Changing a nanobody against a FadR/GntR family regulator, one step at a time

The target is a FadR/GntR family transcriptional regulator from Pseudomonadota, possibly one domain of the full protein. Regulators of this family bind DNA through a winged-helix domain. Its sequence is: NRGSLSDTVYEALHELITTGAFAENSRLPSENDLALEYKVSRPVLRQALSRLRNEGLVESRQGSGSFVSRRATGSISFG

The site combines helix and loop. The helices supply Thr8, Ala12, Glu15, Leu16, Thr19, Leu34, Glu37 and Tyr38, while the loops supply Ala21, Phe22, Pro29 and Lys39. It is therefore a mixed surface: greasy patches, an aromatic ring at Tyr38, and acidic side chains at Glu15 and Glu37.

The binder is a nanobody, numbered here straight along its chain. The starting sequence is: QVQLVESGGGLVQAGGSLRLSCAASGRTSRINNMAWFRQAPGKEREFVAAVERSGNTDYADSVKGRFTISRDNAKNTVFLQMNSLKPEDTAVYYCAAGPGILGLRNSMYYAYWGQGTQVTVSS

Predicted structure:
């Protein structure tokens, strides 16, 4: 079940970002590395990462990969 | 959010045993993995052992066969039974907890940490 697994991956990454375990402005492991760690397909992981990016928790930097957004650890408000 | 409190540290002779405990409180429904890390003076923090909610475990090579990690999911408590202790095991031991769907050994995958408990093994 790709949707349910993607939600699980999203929630785990969200928790690590919002608690500061993934530090603000730090580079995330690559999609390949994360997929190996989660033992999930890259499309499942990409879906979770896309959701984090749409919510402003992760940002892409051209040629450098994905990073935790500068304000992810202290001020996240979702209604 | 989640608070972790370690206990059970102390001074013990080489060859002896200690049992560490770590109780999680707060929003514990998000905890899947619980682990122990340790840090000796002047050294980097290192992985010791971890256990998933499912019961799956992993151990650092240096402690395999001597240490046993276990957990009580109902009480959100993790234990580390340490047998055949050596002076090299002297360190501050930290309890850690995380969402669990990343690898077990990397400290960055753990969202919550305890204050640490000192274990000193004398020769």
């Amino acid at each position: 079940n790709r949707g349910s697994l993607s939600d699980t991956v999203y929630e785990a990454l969200h928790e690590l970002i919002t608690t500061g375990a993934f530090a603000e402005n730090s580079r995330l492991p690559s999609e390949n590395d994360l997929a190996l760690e989660y033992k999930v397909s890259r499309p499942v992981l990409r879906q979770a990462l896309s959701r984090l990016r749409n919510e402003g928790l992760v940002e892409s930097r051209q040629g450098s990969g994905s990073f935790v957004s500068r304000r992810a650890t202290g001020s996240i408000s979702f209604g | 959010q989640v608070q972790l409190v370690e206990s059970g540290g102390g001074l013990v002779q080489a060859g002896g045993s200690l049992r560490l405990s770590c109780a999680a409180s707060g929003r514990t429904s998000r905890i899947n993995n619980m682990a122990w890390f340790r840090q000796a003076p002047g050294k980097e923090r290192e992985f010791v052992a971890a256990v998933e909610r499912s019961g799956n475990t992993d151990y650092a090579d240096s402690v395999k066969g001597r240490f046993t990690i276990s957990r009580d999911n109902a009480k959100n408590t993790v234990f580390l039974q340490m047998n055949s202790l050596k002076p090299e095991d002297t360190a501050v031991y930290y309890c850690a907890a995380g969402p669990g769907i990343l690898g077990l050994r990397n400290s960055m995958y753990y969202a919550y940490w305890g204050q640490g408990t000192q274990v000193t093994v004398s020769s």

Most of its modelled contacts come from the third binding loop, CDR3. There, Pro99 and Ile101 lie against the helix around Ala12, Leu102 touches Tyr38, the backbone of Gly103 hydrogen-bonds to Glu37, Met108 and Tyr109 reach Phe22, and Tyr112 hydrogen-bonds to Glu15. From CDR1, Arg30 forms a salt bridge with Glu15. Nothing here was tested in the laboratory: the structures and the effects on binding are all computed by a model.

1. What happens when the CDR3 tyrosine at position 110 becomes tryptophan, Y110W? Prediction: the substitution is less likely to bind, by the model, so the starting design remains the best design so far. Tyr110 has only a light touch on the target's Leu16 and Ala21. With Trp110 the model settles on no reliable placement, so there are no new contacts to read. Tryptophan is the larger side chain and may be harder to fit here, but that is an inference.

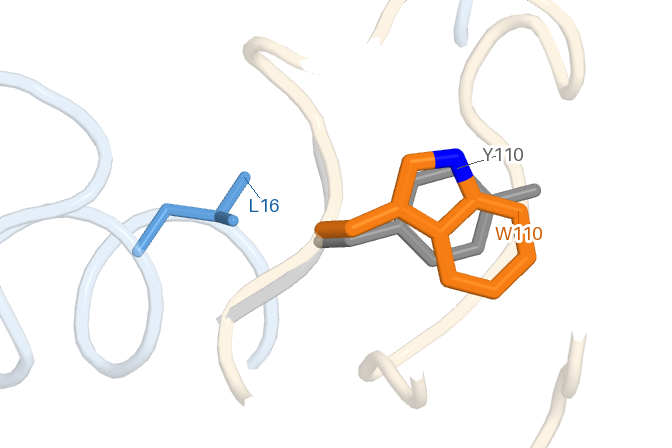
Close-up of Y110W, with the old side chain in gray, the new one in orange and the target's Leu16 in blue. Dashes in these pictures mark polar contacts in a single prediction; the text counts only contacts that most of the models share.

2. What if CDR1 and CDR3 change together, as R30K/L102G? Prediction: the pair is predicted to be helpful, and it becomes the best design so far. Lys30 still lies against the target's Glu15, though the salt bridge made by Arg30 is no longer listed. Leu102 gives up its contact with Tyr38, and Gly102 merely grazes Glu37. Meanwhile the binder's Tyr109 gains contact with Tyr38. Perhaps one aromatic ring against another suits that spot better than leucine did. The step cannot say which substitution deserves the credit.

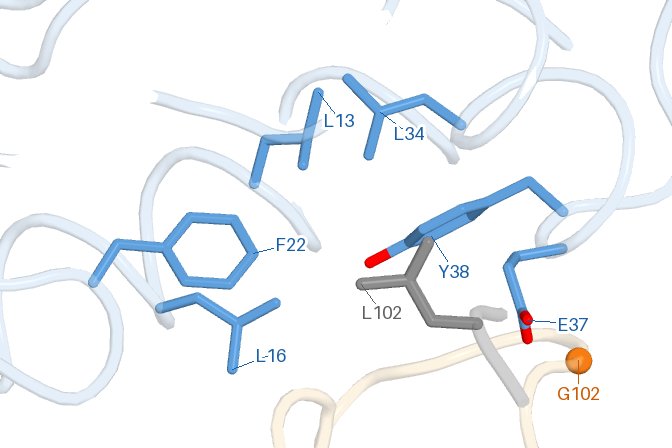
Close-up of L102G, with the target's Leu13, Leu16, Phe22, Leu34, Glu37 and Tyr38 drawn.

3. Does a single added methyl group matter at CDR3 position 103, in G103A? Prediction: the predicted effect is positive, and Ala103 is carried forward. Gly103 holds the target's Glu37 by a hydrogen bond between the two backbones. Ala103 keeps that bond and also rests its small side chain on Glu37. The likely reason for the gain is this extra contact, won without disturbing the backbone bond.

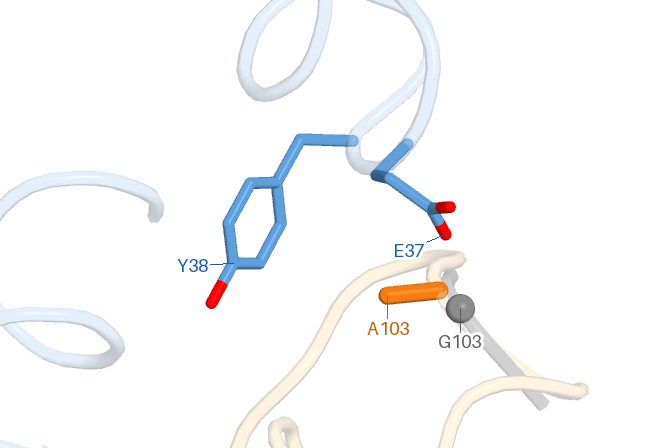
Close-up of G103A, with the target's Glu37 and Tyr38 drawn.

4. Can a large aromatic side chain replace the bare glycine at CDR3 position 100, as G100Y? Prediction: this version scores below the best design so far, which stays as it was. Gly100 only brushes the target's Ala12 and Tyr38. Tyr100 touches Thr8, Val9, Ala12 and Tyr38, and its side chain hydrogen-bonds to the backbone of Tyr38. Binder Tyr112 also gains contact with Glu15. In exchange, Ile101 loses Thr8 and Tyr38, and Ala103 loses its backbone bond to Glu37. Contacts are both won and lost, and they do not settle why the balance is negative.

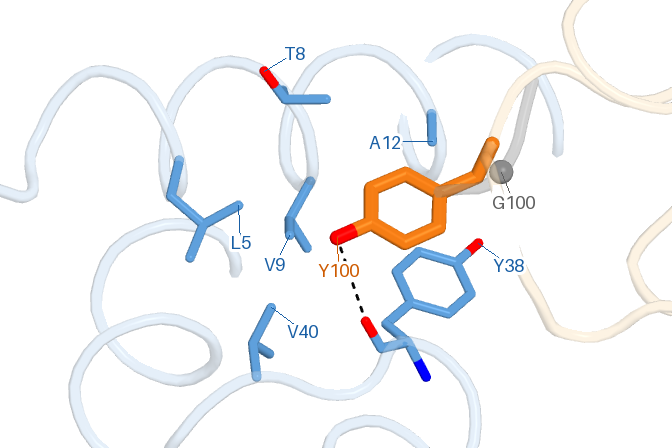
Close-up of G100Y, with the target's Leu5, Thr8, Val9, Ala12, Tyr38 and Val40 drawn.

5. What follows from A103G/Y112K, which returns position 103 to glycine and puts a lysine near the end of CDR3? Prediction: the double substitution is predicted to be very harmful, and it is not kept. Ala103 had its backbone bond and side-chain contact at the target's Glu37, while Tyr112 hydrogen-bonded to Glu15 and lay against Thr19. The model gives no dependable pose for the new version. Gly103 was already the weaker choice in step 3, but by a smaller margin, so Y112K probably adds harm of its own. That is an inference, since Lys112 was not tried alone.

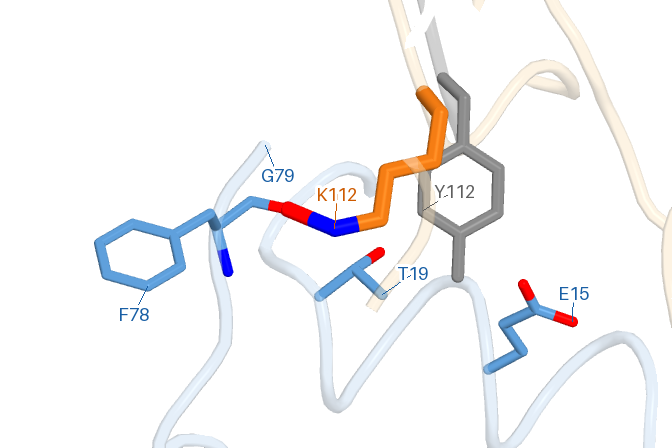
Close-up of Y112K, with the target's Glu15, Thr19, Phe78 and Gly79 drawn.

6. How does CDR3 respond to A103Y/M108V, one side chain growing and the other shrinking? Prediction: the pair is much less likely to bind, by the model, and the best design so far is unchanged. Before the step, Ala103 sits on the target's Glu37, and Met108 covers Phe22 and Pro29. Afterward no trustworthy pose remains. Tyrosine may be too bulky where alanine fits, and valine offers less surface to Phe22 than methionine does, but the two effects cannot be separated.

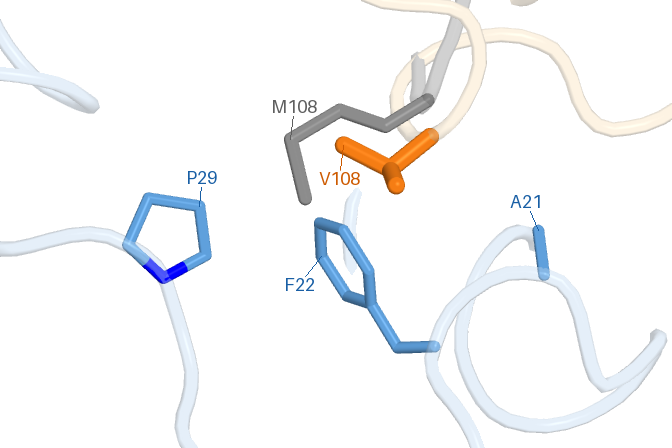
Close-up of M108V, with the target's Ala21, Phe22 and Pro29 drawn.

7. Does Tyr100 fare differently beside a change in CDR2, as R53K/G100Y? Prediction: the predicted effect is negative, and neither substitution is carried forward. Position 53 has no steady contact with the target as arginine or as lysine. Tyr100 again reaches the target's Thr8, Val9, Ala12 and Tyr38, where Gly100 had barely met the last two. G100Y also fell short alone, so R53K shows no sign of rescuing it. The added contacts do not explain the poorer result.

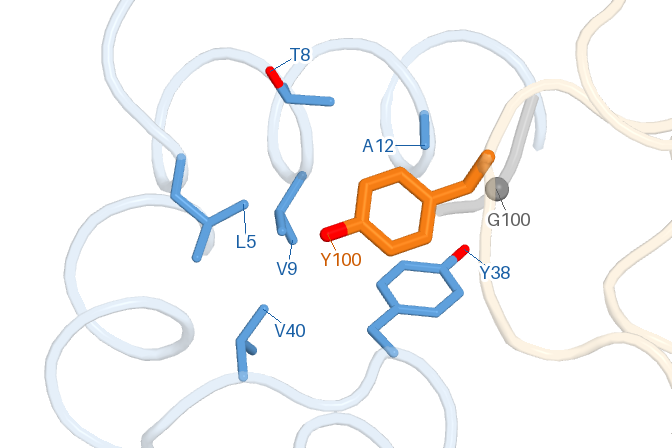
Close-up of G100Y, here made alongside R53K, with the target's Leu5, Thr8, Val9, Ala12, Tyr38 and Val40 drawn.

8. What if leucine returns to CDR3 position 102, now beside Ala103, as G102L? Prediction: it scores below the best design so far, and Gly102 stays. Gly102 makes only a faint contact with the target's Glu37. Leu102 lies against Lys39, and binder Tyr112 picks up contact with Glu15, but Ala103 loses both its backbone bond and its side-chain contact at Glu37. Losing that hold on Glu37 is the probable cost.

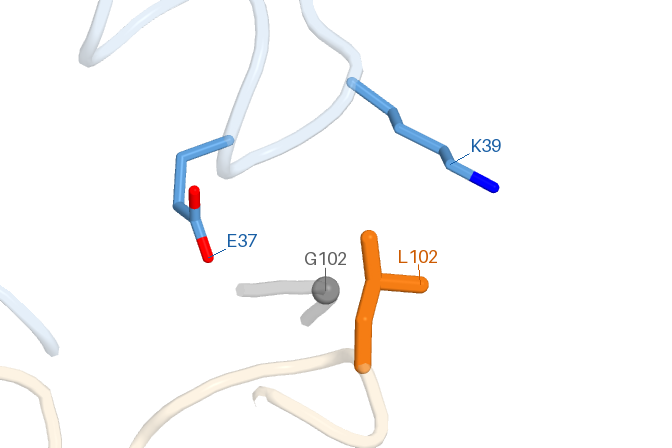
Close-up of G102L, with the target's Glu37 and Lys39 drawn.

9. Can an aromatic ring take over from the charged side chain in CDR1, as K30Y? Prediction: the substitution is predicted to be harmful, so Lys30 remains. Lys30 forms a salt bridge with the target's Glu11 and lies along Glu15. Tyr30 only skims Glu15, and binder Ile101 loses its contact with Tyr38. Tyrosine carries no positive charge to offer the two acidic residues, which probably accounts for the drop.

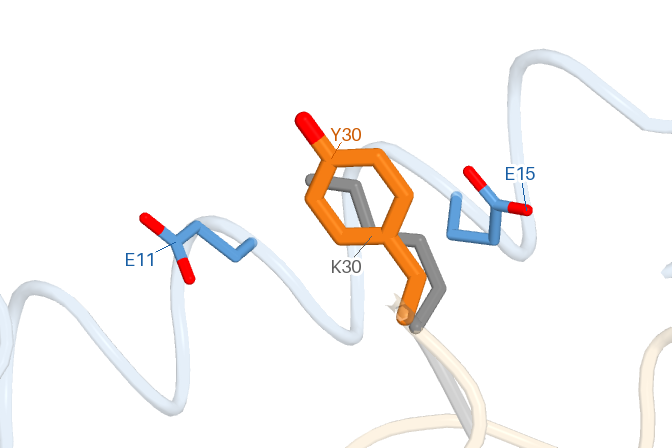
Close-up of K30Y, with the target's Glu11 and Glu15 drawn.

10. Will a small polar side chain serve at CDR3 position 103, as A103S? Prediction: the predicted effect is strongly negative, and Ala103 is retained. Ala103 has its backbone bond to the target's Glu37 and a side-chain contact with the same residue. For Ser103 the model finds no pose worth reading. Serine is only slightly larger than alanine but is polar, so this spot may be sensitive to even a small polar addition. The contacts cannot confirm it.

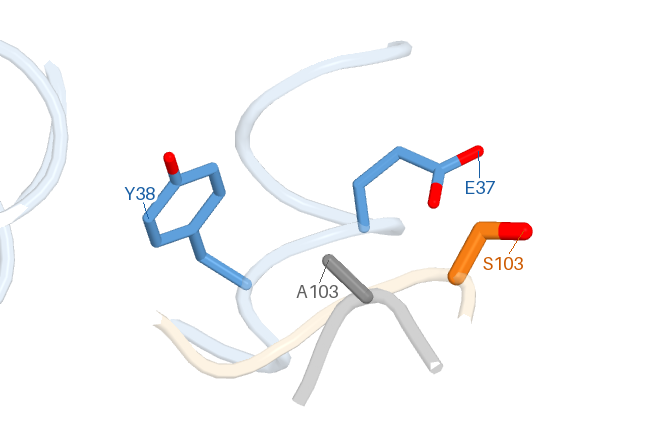
Close-up of A103S, with the target's Glu37 and Tyr38 drawn.

11. What does a negative charge do at the start of CDR3, as P99E? Prediction: this version is far less likely to bind, by the model, and Pro99 stays. Pro99 rests on the target's Ala12, Glu15 and Leu16. Glu99 comes with no reliable pose. An acidic side chain would probably be repelled by Glu15 and find little welcome beside Ala12 and Leu16.

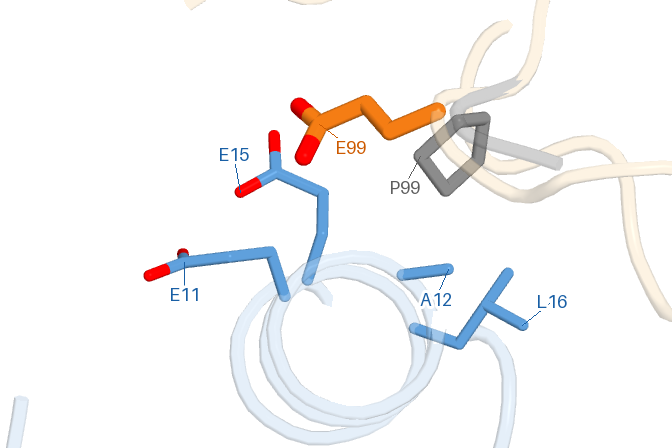
Close-up of P99E, with the variant laid onto the earlier design's pose and the target's Glu11, Ala12, Glu15 and Leu16 drawn.

12. How does CDR3 position 110 take a charge in place of a ring, as Y110E? Prediction: the substitution scores far below the best design so far, which keeps Tyr110. That tyrosine lightly meets the target's Leu16 and Ala21, both nonpolar. Glu110 leaves the model without a firm placement. A charged group is a poor match for nonpolar neighbors, which is a plausible reason for the fall.

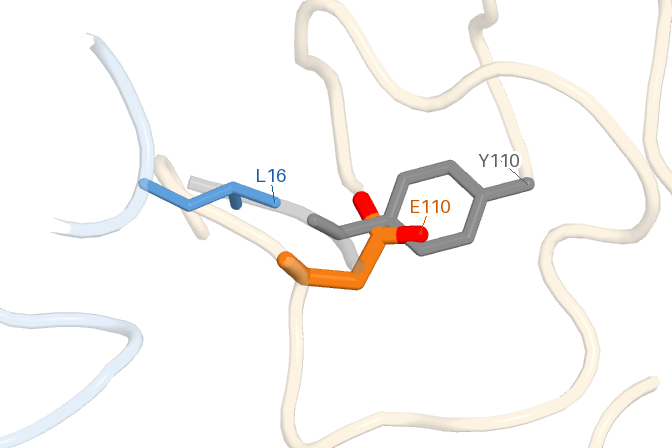
Close-up of Y110E, with the variant laid onto the earlier design's pose and the target's Leu16 drawn.

13. Does a long, positively charged side chain help at CDR3 position 111, as A111R? Prediction: it is predicted to be severely harmful, and Ala111 is kept. Ala111 simply rests on the target's Thr19. Arg111 does more locally: it hydrogen-bonds to both the side chain and the backbone of Thr19 and also touches Ala21. Elsewhere, Ile101 loses Tyr38 and Tyr112 loses Thr19. The larger side chain may be disturbing its neighbors, though the contacts alone hardly account for so large a drop.

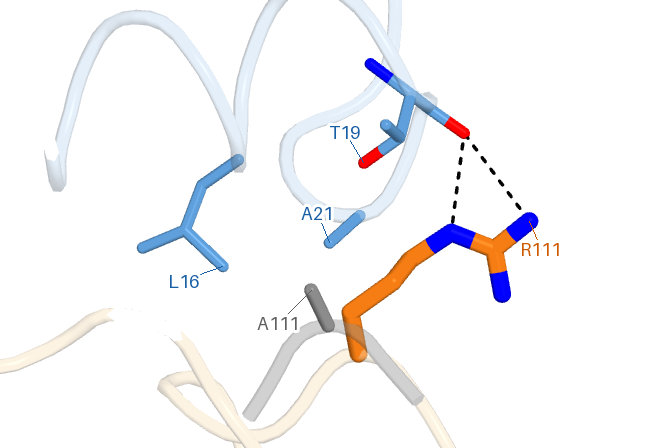
Close-up of A111R, with the target's Leu16, Thr19 and Ala21 drawn.

14. What becomes of two greasy CDR3 contacts under P99I/M108T? Prediction: the predicted effect is negative, and both original residues remain. Ile99 touches the target's Glu11, Ala12 and Glu15 but no longer Leu16, which Pro99 had reached. Thr108 scarcely meets Leu16 and Phe22, whereas Met108 had covered Phe22 and Pro29. Tyr112 gains Glu15, while Lys30 loses Glu15 and Ile101 loses Tyr38. Threonine is smaller and more polar than methionine, a likely handicap beside Phe22, but the harm cannot be assigned to either substitution.

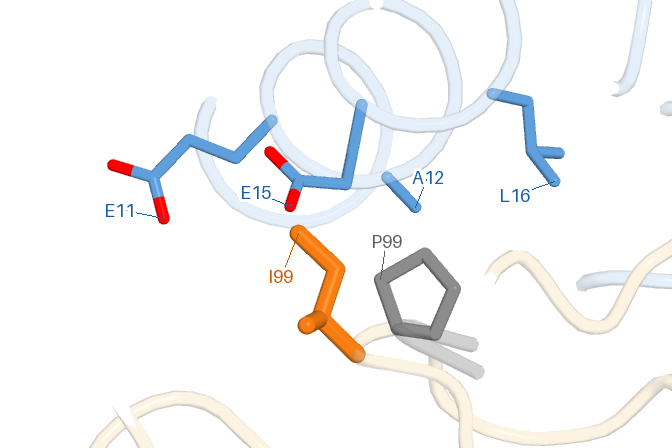
Close-up of P99I, with the target's Glu11, Ala12, Glu15 and Leu16 drawn.

15. What does a small hydroxyl-bearing side chain do at CDR3 position 100, as G100S? Prediction: the substitution is more likely to bind, by the model, and Ser100 joins the best design so far. Gly100 only grazed the target's Ala12 and Tyr38. Ser100 hydrogen-bonds to Tyr38 and rests on it, although Ile101 gives up its own contact there. The new polar contact, made by a side chain of modest size, probably explains the gain.

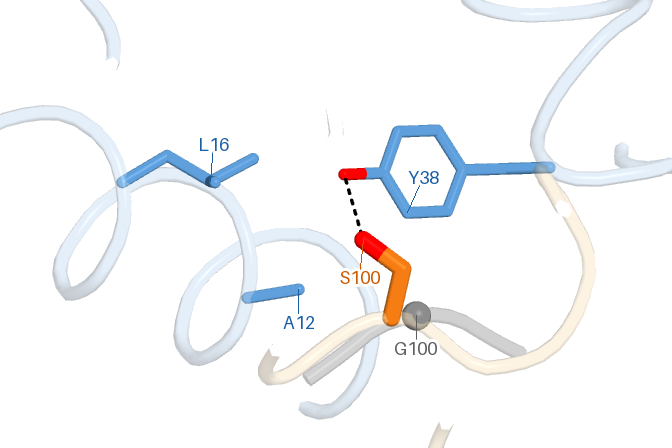
Close-up of G100S, with the target's Ala12, Leu16 and Tyr38 drawn.

16. With Ser100 in place, how does G102L fare in CDR3? Prediction: it is predicted to be very harmful, and Gly102 stays. As in step 8, Leu102 trades a faint touch on the target's Glu37 for contact with Lys39, and Ala103 loses its backbone bond to Glu37. The same likely reason applies: the leucine's new contact does not make up for that lost bond.

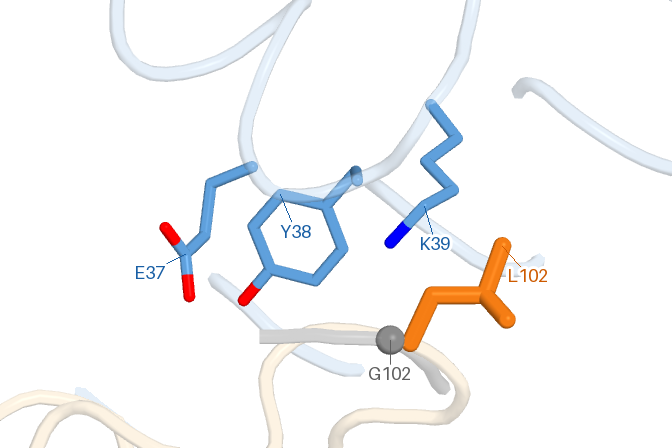
Close-up of G102L in the design carrying Ser100, with the target's Glu37, Tyr38 and Lys39 drawn.

17. Does adding the CDR2 change alter that picture, as R53K/G102L? Prediction: the pair scores far below the best design so far, and neither change is kept. Position 53 still has no steady partner on the target. Leu102 lies against Lys39 and hydrogen-bonds to it through its own backbone, and Ala103 gains contact with Tyr38, yet Ala103's backbone bond to Glu37 is lost again. G102L was similarly poor alone, so R53K offers no visible remedy.

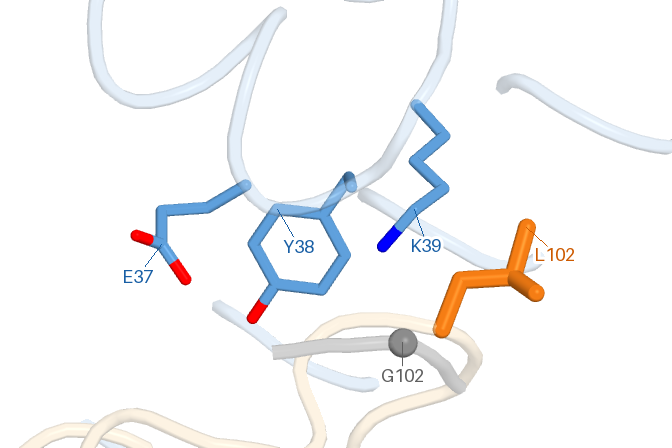
Close-up of G102L, here made alongside R53K, with the target's Glu37, Tyr38 and Lys39 drawn.

18. Can CDR3 carry two larger aromatic side chains, as S100F/Y109W? Prediction: the predicted effect is strongly negative, and Ser100 and Tyr109 remain. Ser100 hydrogen-bonds to the target's Tyr38, and Tyr109 spans Phe22, Leu34, Glu37 and Tyr38. The doubly changed loop has no dependable pose. Phenylalanine cannot replace serine's hydrogen bond, and tryptophan may be too large for Tyr109's place, but the step does not show which matters more.

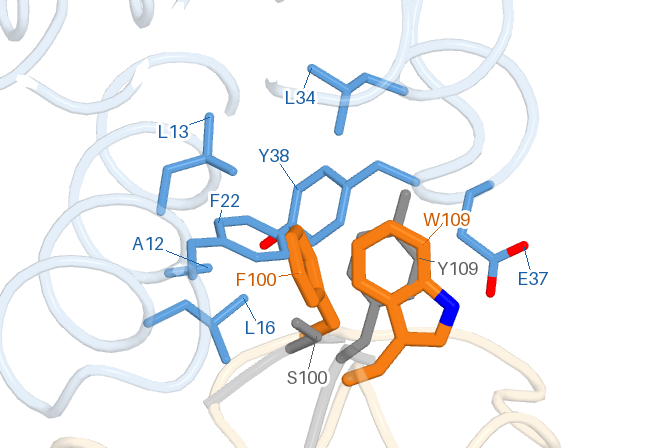
Close-up of S100F and Y109W, with the target's Ala12, Leu13, Leu16, Phe22, Leu34, Glu37 and Tyr38 drawn.

19. What if position 100 becomes tyrosine while position 102 becomes alanine, as S100Y/G102A? Prediction: the pair is predicted to be helpful, and it becomes the best design so far. Tyr100 touches the target's Thr8 and Tyr38, and its side chain hydrogen-bonds to the backbone of Tyr38. Ala102 forms a backbone-to-backbone bond with Glu37 and rests on Tyr38 and Lys39. Ile101 gains Glu37 and Tyr38, and Asn106 gains a hydrogen bond to Glu37. Tyr100 fell short twice beside Gly102, so the small Ala102 may be what lets it work, though A102 was never tried without Tyr100.

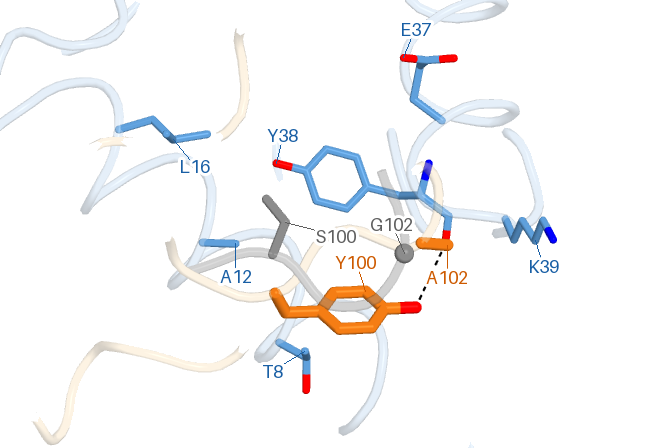
Close-up of S100Y and G102A, with the target's Thr8, Ala12, Leu16, Glu37, Tyr38 and Lys39 drawn.

The last step gives the overall best design, which is predicted to bind far better than the start. It differs by R30K, G100Y, L102A and G103A, and its sequence is: QVQLVESGGGLVQAGGSLRLSCAASGRTSKINNMAWFRQAPGKEREFVAAVERSGNTDYADSVKGRFTISRDNAKNTVFLQMNSLKPEDTAVYYCAAGPYIAALRNSMYYAYWGQGTQVTVSS

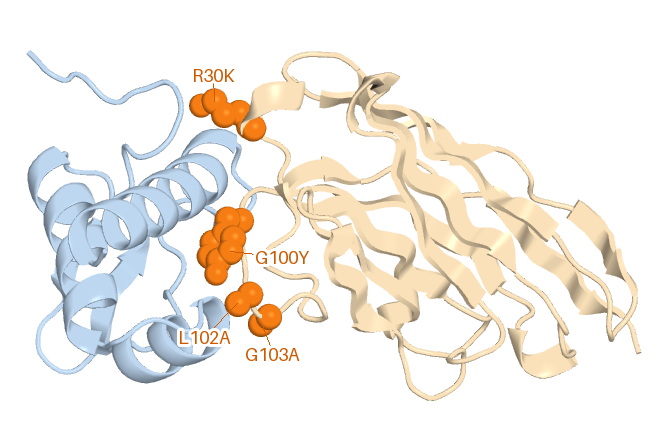
The whole final complex, with the target in pale blue, the binder in pale orange and the side chains that differ from the start shown as orange spheres.

What does this target want from a binder? The predictions favor a CDR3 that holds Glu37 through its backbone and keeps its side chains small where it does so. At 103, alanine is preferred to glycine and serine; tyrosine failed there too, but only alongside M108V. At 102, leucine is disfavored each time it is set beside Ala103, while alanine does well in company with Tyr100.

Position 100 should engage Tyr38. Serine improves on glycine by itself, whereas tyrosine succeeds only in the step that also brings Ala102. The lesson is that a side chain's value can depend on its neighbor.

Around the acidic Glu11 and Glu15, the predictions favor a positive charge at 30, where lysine outranks tyrosine; lysine against arginine was never isolated. They also favor uncharged, compact Pro99 over glutamate. Tyr112, which bonds to Glu15, looks worth keeping, though its replacement was tried only in a pair.

For the greasy surface near Phe22, Met108 and Tyr109 are the side chains to retain, again with the caution that their substitutes came only in pairs. Tyr110 and Ala111 are best left alone: tryptophan and glutamate both did worse at 110, as did arginine at 111. Position 53 meets nothing on the target, and changing it brought no visible benefit.

Above all, the predictions advise against judging a substitution by its new contacts alone. Several side chains gained partners here while the design as a whole fell back.